Changes to a minibinder against sulfur carrier protein ThiS

The target is sulfur carrier protein ThiS from Marinomonas, or possibly one domain of it.

Target sequence: MNIILNDEAFHFAGGTLLDLLAVLGKPIEGVAIAINQSIVPKSIWAETLLETDAQVFIFESIAGG

Starting binder sequence: MNKEDIKDLVLIYKDLIFELKNLPKSDIKKRKRIIKIIKIIYNYLKKQVKKQEDARQVVIEQIEEIKKQYPGDEKDIKQFIRLLEKIVNQ

Predicted structure:
């Protein structure tokens, strides 16, 4: 499926937000996620499935802190 | 876990505001993306602080932490602290 990740098209094999983080190699700590302009709390990332054309923003601290 | 979300969002919010201030105004695409994210974070923090005293206390703790890390009078840090104080004191 294709999603819109940080305003860019991204091919994702499907799954949860945790699966997306794993594919991207991103940690859980220091990260926040929004789907369609709504922040998704970390407590439901393991059960939040992504749909085609979802607008996803992954926010994390910029390198260096 | 929702406290950790608030803490992470405050740190990300700070980093994005600083990045936006340092980006050339000609970098329209990246500036627009950062502005979208900043608005999402601001609206979420306002909502959480209004609904939950725990969220409000986490933001207050982050303000004090930032003051400890930046004890001087840096203009951009003082502006960021004022934004957080507006969220706390709405």
């Amino acid at each position: 499926m294709n999603i819109i990740l940080n305003d860019e098209a991204f091919h994702f094999a499907g799954g949860t937000l945790l699966d997306l983080l794993a594919v991207l190699g991103k940690p859980i700590e220091g990260v926040a996620i929004a789907i369609n302009q709504s922040i998704v709390p970390k407590s439901i990332w393991a059960e939040t499935l992504l749909e085609t054309d979802a607008q996803v923003f992954i926010f994390e601290s910029i390198a260096g802190g | 876990m929702n406290k950790e979300d608030i803490k992470d969002l405050v740190l990300i919010y700070k980093d994005l505001i600083f990045e936006l201030k340092n980006l050339p105004k000609s970098d329209i695409k990246k500036r627009k993306r950062i502005i979208k994210i900043i608005k999402i974070i601001y609206n979420y923090l306002k909502k959480q602080v209004k609904k939950q005293e725990d969220a409000r206390q986490v933001v207050i703790e982050q303000i004090e932490e930032i003051k400890k890390q930046y004890p001087g009078d840096e203009k951009d840090i003082k502006q960021f602290i004022r934004l957080l104080e507006k969220i706390v004191n709405q």

Every structure and binding outcome here comes from computation, not from experiment.

Does p.Leu11Gln, in the binder's first helix, enhance binding to the target?

Prediction: No, binding is essentially unaltered. Leu11 only grazes the target's Ser61, and glutamine just brushes Ser61 and Ala63. So peripheral a position seems to accept a polar side chain as readily as a greasy one. The starting design remains the incumbent, the best so far and the base for the next mutant.

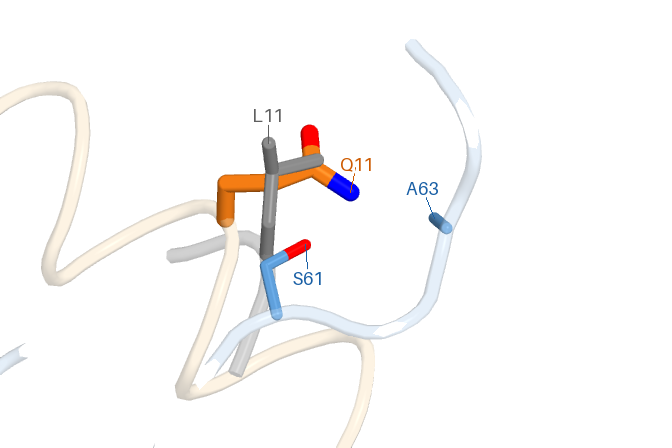
Close-up of p.Leu11Gln, with the old side chain in gray, the new one in orange and the target's Ser61 and Ala63 in blue. These views use one predicted model apiece and draw its polar contacts as dashes; the description keeps to bonds found in a majority of the models.

Is the mutant with p.Lys51Glu and p.Gln79Asn a poorer binder than the incumbent?

Prediction: No, a roughly equivalent binder. These positions, in the binder's second and fourth helices, have no lasting contact with the target before or after, which probably explains why even a charge reversal passes unnoticed. Neither change is kept.

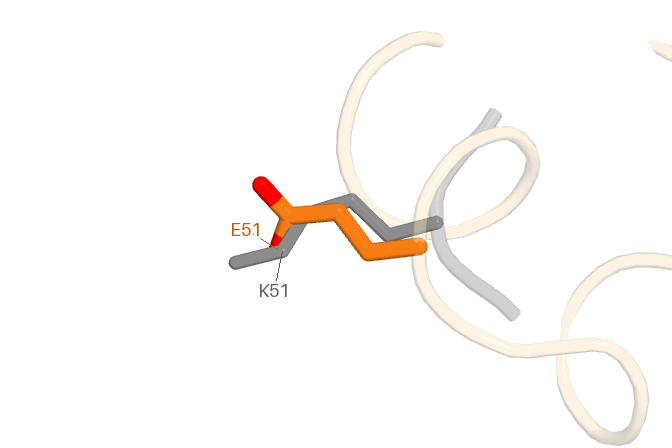
Close-up of p.Lys51Glu, with no target residue near enough to be drawn.

Could you tell me whether p.Leu11Glu loses or gains affinity?

Prediction: Neither, to speak of. Glutamate skims the target's Ser61 just as leucine does. Elsewhere, the binder's Lys29 gains a salt bridge to the target's Glu8, while the binder's Asp8 and Arg33 lose contacts with the target's Gly30 and Asp7, respectively. These shifts may cancel out, and the incumbent stays.

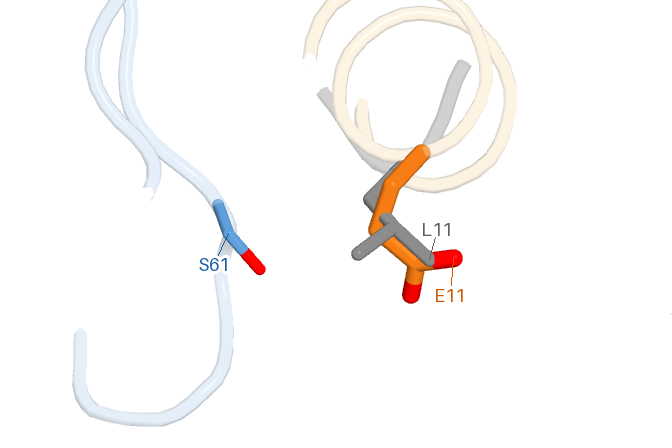
Close-up of p.Leu11Glu beside the target's Ser61.

Will the target be bound less tightly after p.Arg33Tyr and p.Lys36Gly?

Prediction: Yes, less tightly. Both sit in the binder's second helix. Tyrosine rests against the target's Asn6, Asp7 and Phe57, as arginine does, but glycine cannot replace the salt bridge from Lys36 to the target's Asp7. That lost charge pair is a plausible cause, although the tyrosine may share the blame. Both changes are dropped.

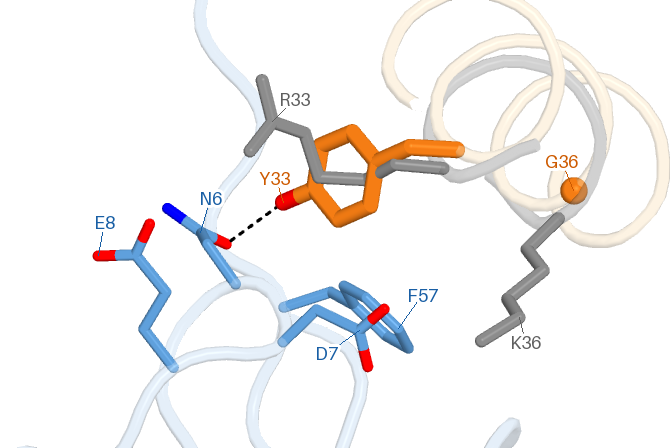
Close-up of p.Arg33Tyr and p.Lys36Gly with the target's Asn6, Asp7, Glu8 and Phe57.

Does the mutant with p.Ile41Thr and p.Tyr44Lys hold on to the target more tightly?

Prediction: Seemingly not; its grip loosens. In the incumbent's second helix, Ile41 lies against the target's Phe59 and Tyr44 against its Ile39. The replacements only graze the target, threonine at Ile39 and lysine at Ser38 and Ile39, and the binder shifts position, rearranging the contacts of its first helix. Polar side chains probably cover this hydrophobic patch poorly, though the two effects cannot be separated. The incumbent stays.

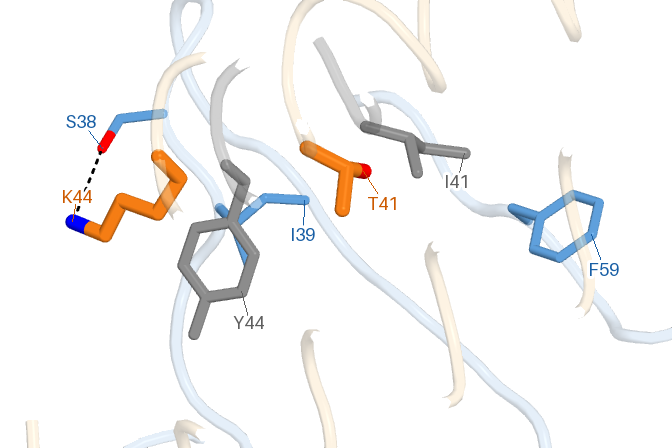
Close-up of p.Ile41Thr and p.Tyr44Lys with the target's Ser38, Ile39 and Phe59.

What is your verdict on p.Lys14Leu with p.Ile37Gly: a help, a hindrance, or neither for binding?

Prediction: A help. In the binder's first helix, Lys14 only brushes the target's Gly65, and leucine makes no lasting contact. In the second helix, Ile37 presses on the target's Phe57 and Phe59, whereas glycine hardly reaches Phe59. The contacts alone do not explain the gain. Removing bulk may let the helix settle more comfortably over the aromatic rings, but this pair cannot show which change matters. Both are carried forward in the new incumbent.

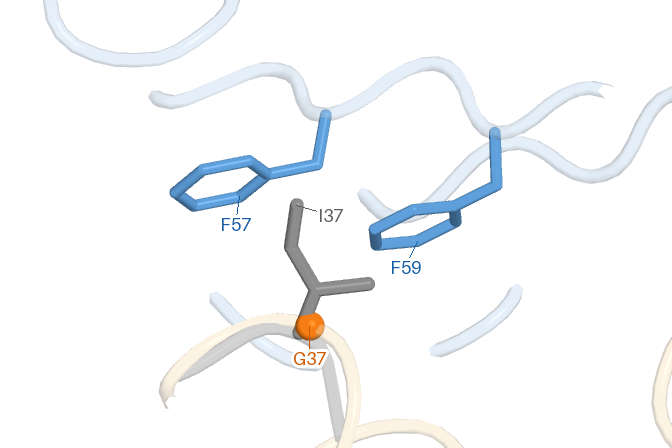
Close-up of p.Ile37Gly with the target's Phe57 and Phe59.

Does p.Asp15Met enhance binding to the target?

Prediction: No, it reduces binding. From the binder's first helix, Asp15 hydrogen-bonds to the target's Ser61 and to the backbone of Ile62, and also leans on Ile62. Methionine only rests on Ser61, and the binder's Ile40 loses touch with the target's Phe57. Giving up Ile62 altogether may be part of the cost. Asp15 is retained.

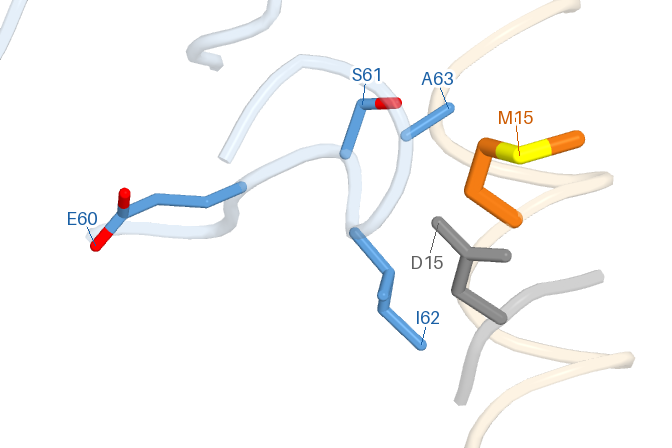
Close-up of p.Asp15Met with the target's Glu60, Ser61, Ile62 and Ala63.

Is the p.Asp15Tyr mutant a poorer binder than the incumbent?

Prediction: No, a comparable one. Tyrosine also forfeits aspartate's hydrogen bonds, but it lies against both Ser61 and Ile62 of the target. The bonds therefore seem dispensable when a broad ring covers the same loop. With nothing gained, the change is set aside.

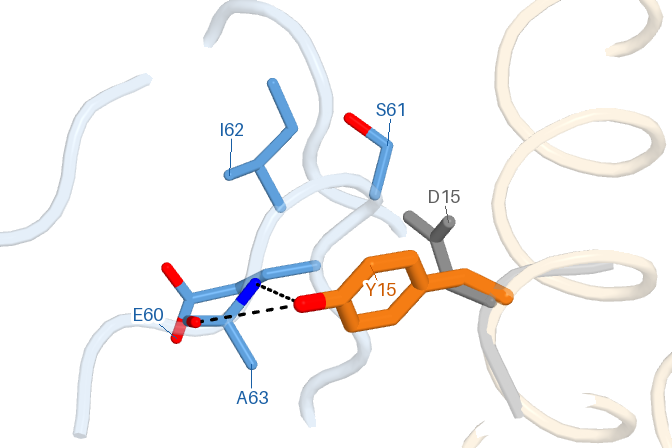
Close-up of p.Asp15Tyr with the target's Glu60, Ser61, Ile62 and Ala63.

Could you say whether the mutant with p.Asp8Glu and p.Asp15Glu loses or gains affinity?

Prediction: No clear gain or loss. Both first-helix acids grow longer and keep their main partners on the target. The binder's Glu8 still forms a salt bridge with Lys42 and a hydrogen bond to the Gly30 backbone, and its Glu15 still bonds to Ser61 and the Ile62 backbone. The binder's Asp5 and Leu9 slip off the target's Lys42 and Ala32, respectively, at no evident net cost. The incumbent stays.

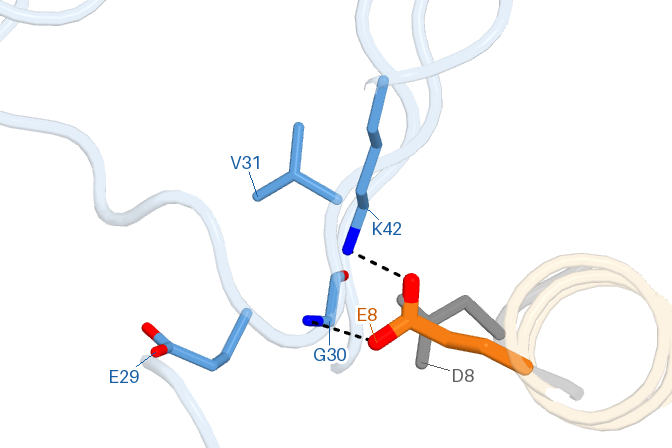
Close-up of p.Asp8Glu with the target's Glu29, Gly30, Val31 and Lys42.

Will the target be bound less tightly after p.Asp8Asn and p.Leu11Ile?

Prediction: Yes, less tightly. Neutral asparagine gives up both the salt bridge to the target's Lys42 and the hold on its Gly30, while isoleucine grazes Ser61 as leucine does. The binder's Asp5 and Leu9 lose the same contacts as in the previous mutant. Since position 11 has tolerated other changes, the missing charge is the likelier cause, though it is not tested alone. Neither change is kept.

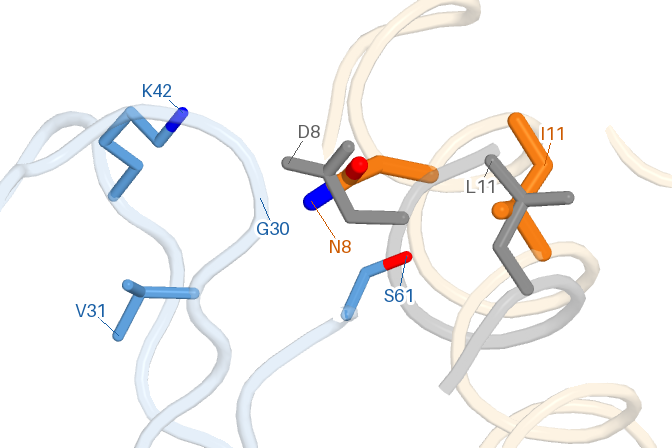
Close-up of p.Asp8Asn and p.Leu11Ile with the target's Gly30, Val31, Lys42 and Ser61.

Does the mutant with p.Asp5Gln and p.Arg33Thr hold on to the target more tightly?

Prediction: Seemingly not; its grip stays similar. Early in the binder's first helix, Asp5 hydrogen-bonds to the backbone of the target's Lys42, whereas glutamine only skims that residue and its surroundings. At position 33, threonine keeps the target's Asn6, leaves Phe57 and gains a hydrogen bond to Asp7. One polar contact may make up for the other, and the incumbent stays.

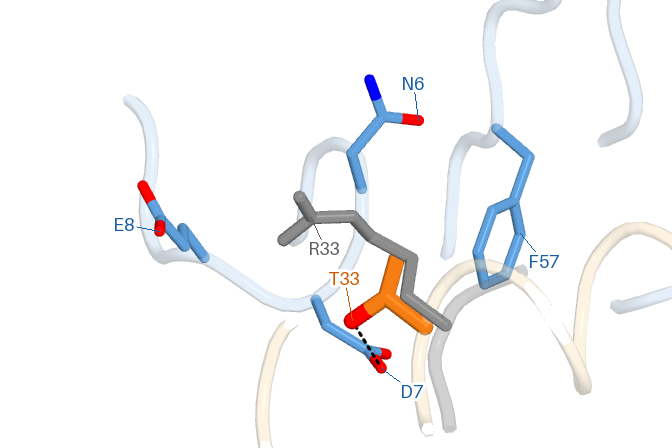
Close-up of p.Arg33Thr with the target's Asn6, Asp7, Glu8 and Phe57.

And your verdict on p.Ile40Phe: a help, a hindrance, or neither?

Prediction: A large help. From the binder's second helix, Ile40 touches the target's Gln37, Ile39 and Phe57. Phenylalanine keeps these and also reaches Ala34 and Phe59, so its ring probably fills this largely hydrophobic strand surface more completely. The binder's Asn2 and Asp5 gain contacts with the target's Ser43, and Asp5 also with Pro41, while the binder's Asp8 lets go of the target's Gly30. Phe40 joins the incumbent.

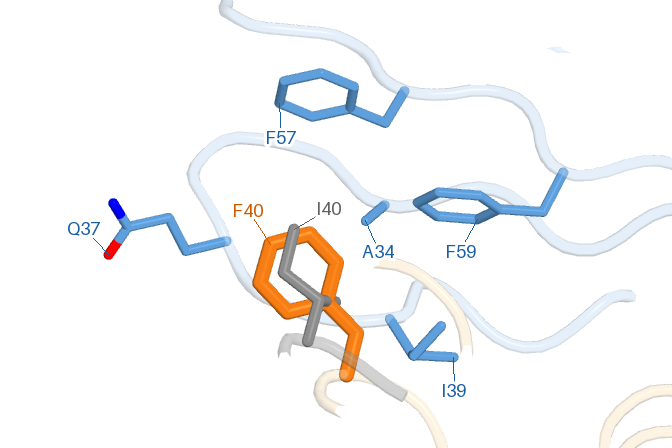
Close-up of p.Ile40Phe with the target's Ala34, Gln37, Ile39, Phe57 and Phe59.

Do p.Asn2Arg and p.Asp8Phe together enhance binding?

Prediction: No, they reduce it. In the binder's opening loop, arginine rests on the target's Ser43 as asparagine does. Phenylalanine lies against the target's Lys42 but cannot form aspartate's salt bridge. This fits a preference for an acid at position 8, although the arginine could also be costly. Both are dropped.

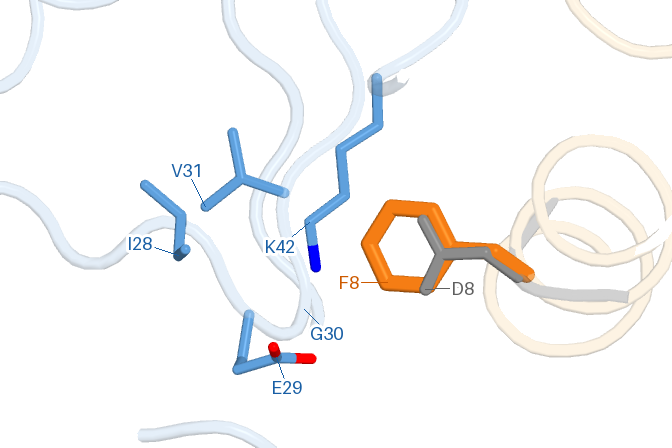
Close-up of p.Asp8Phe with the target's Ile28, Glu29, Gly30, Val31 and Lys42.

Is the p.Asn2Ser mutant a poorer binder than the incumbent?

Prediction: Yes, a poorer binder. Asn2 sits against the target's Ser43, which the shorter serine scarcely reaches. That small contact may matter, and the result is a further reason not to pin the previous loss on position 8 alone. Asn2 stays.

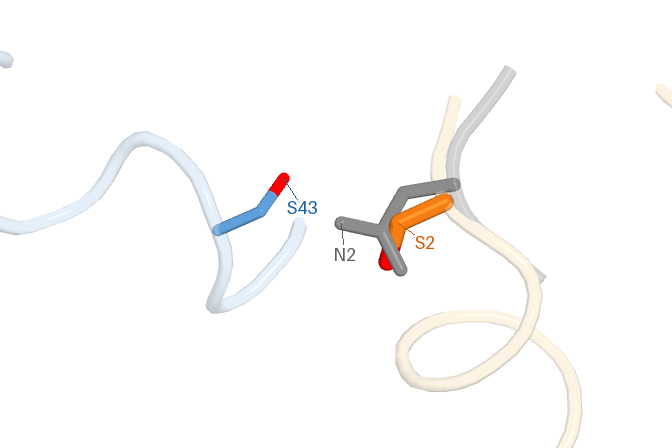
Close-up of p.Asn2Ser beside the target's Ser43.

Could you tell me whether p.Gly37Ile, which restores the starting residue, loses or gains affinity?

Prediction: It loses a great deal. Gly37 only brushes the target's Phe59, but with isoleucine the binder has no reliably modelled placement, so no new contacts can be described. Position 37 is about a helical turn from the binder's Phe40, and a branched side chain may crowd that ring against the target's Phe57 and Phe59. Glycine is kept, and seems important at least when Phe40 is present.

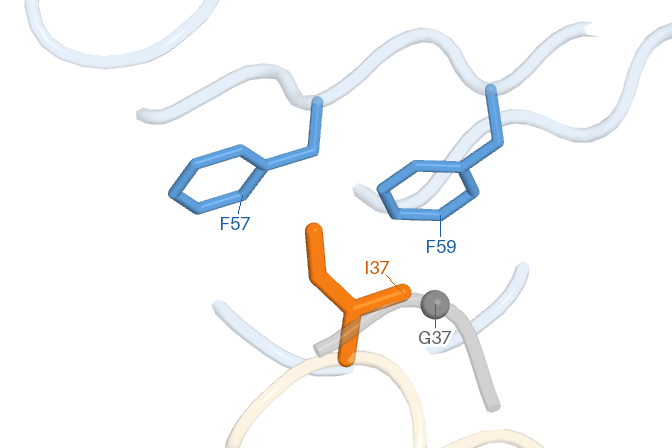
Close-up of p.Gly37Ile with the target's Phe57 and Phe59.

Will the target be bound less tightly after p.Arg33His?

Prediction: No, more tightly. In the incumbent, Arg33 lies against the target's Asn6 and Phe59. Histidine keeps both and adds a hydrogen bond to the backbone of the target's Ile58, while the binder's Ile12 gains contact with the target's Ser61. The compact ring seems to place a polar group well for the strand's backbone. The change is kept.

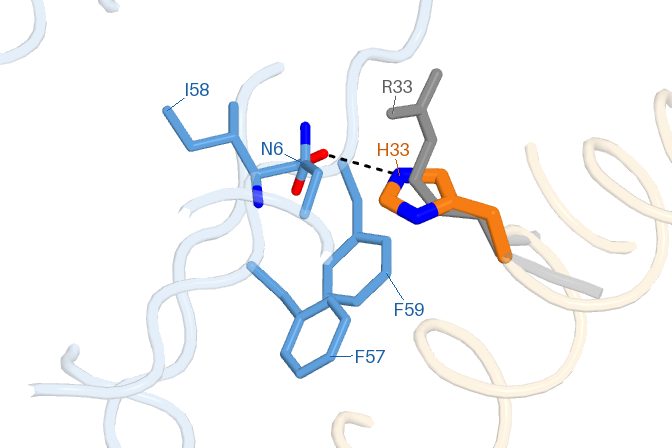
Close-up of p.Arg33His with the target's Asn6, Phe57, Ile58 and Phe59.

The best design overall carries p.Lys14Leu, p.Arg33His, p.Ile37Gly and p.Ile40Phe. It is predicted to bind far better than the starting design, with a confidently modelled interface.

Final binder sequence: MNKEDIKDLVLIYLDLIFELKNLPKSDIKKRKHIIKGIKFIYNYLKKQVKKQEDARQVVIEQIEEIKKQYPGDEKDIKQFIRLLEKIVNQ

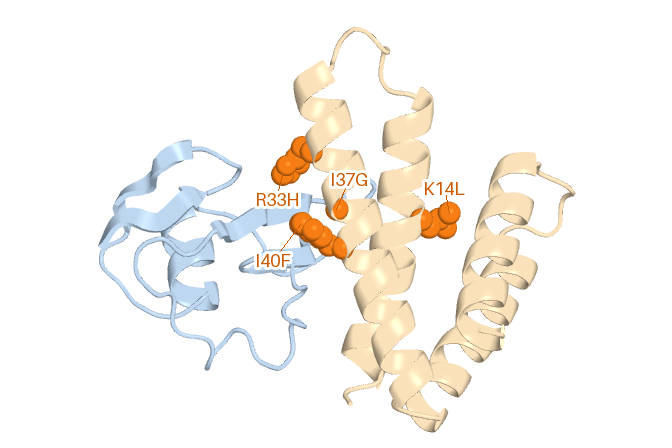
The whole final complex, with the target in pale blue, the binder in pale orange and the side chains that differ from the start as orange spheres.

What does this target want from a binder?

The predictions favor hydrophobic cover for the target's Ala34, Ile39, Phe57 and Phe59. On the binder, that means an aromatic ring at position 40, with glycine at 37 apparently leaving it room. Ile41 and Tyr44, joined by Leu9, cover the target's Ile39, and the binder's Ile12 lies over the target's Gly30 to Ala32.

Around that core, they favor matched polar partners: histidine at 33 for the target's Ile58 backbone and, judging from paired changes, an acid at 8 for its Lys42 and lysine at 36 for its Asp7. The binder's Asn2 and Asp5 hold the loop around the target's Ser43, and Asp15 meets its Ser61, where glutamate or tyrosine also appears to serve. Binder positions 11, 51 and 79 seem to offer little.

The predictions argue against isoleucine at 37 beside Phe40, methionine at 15, serine at 2, threonine at 41 combined with lysine at 44, and removing the charge at 8 or 36.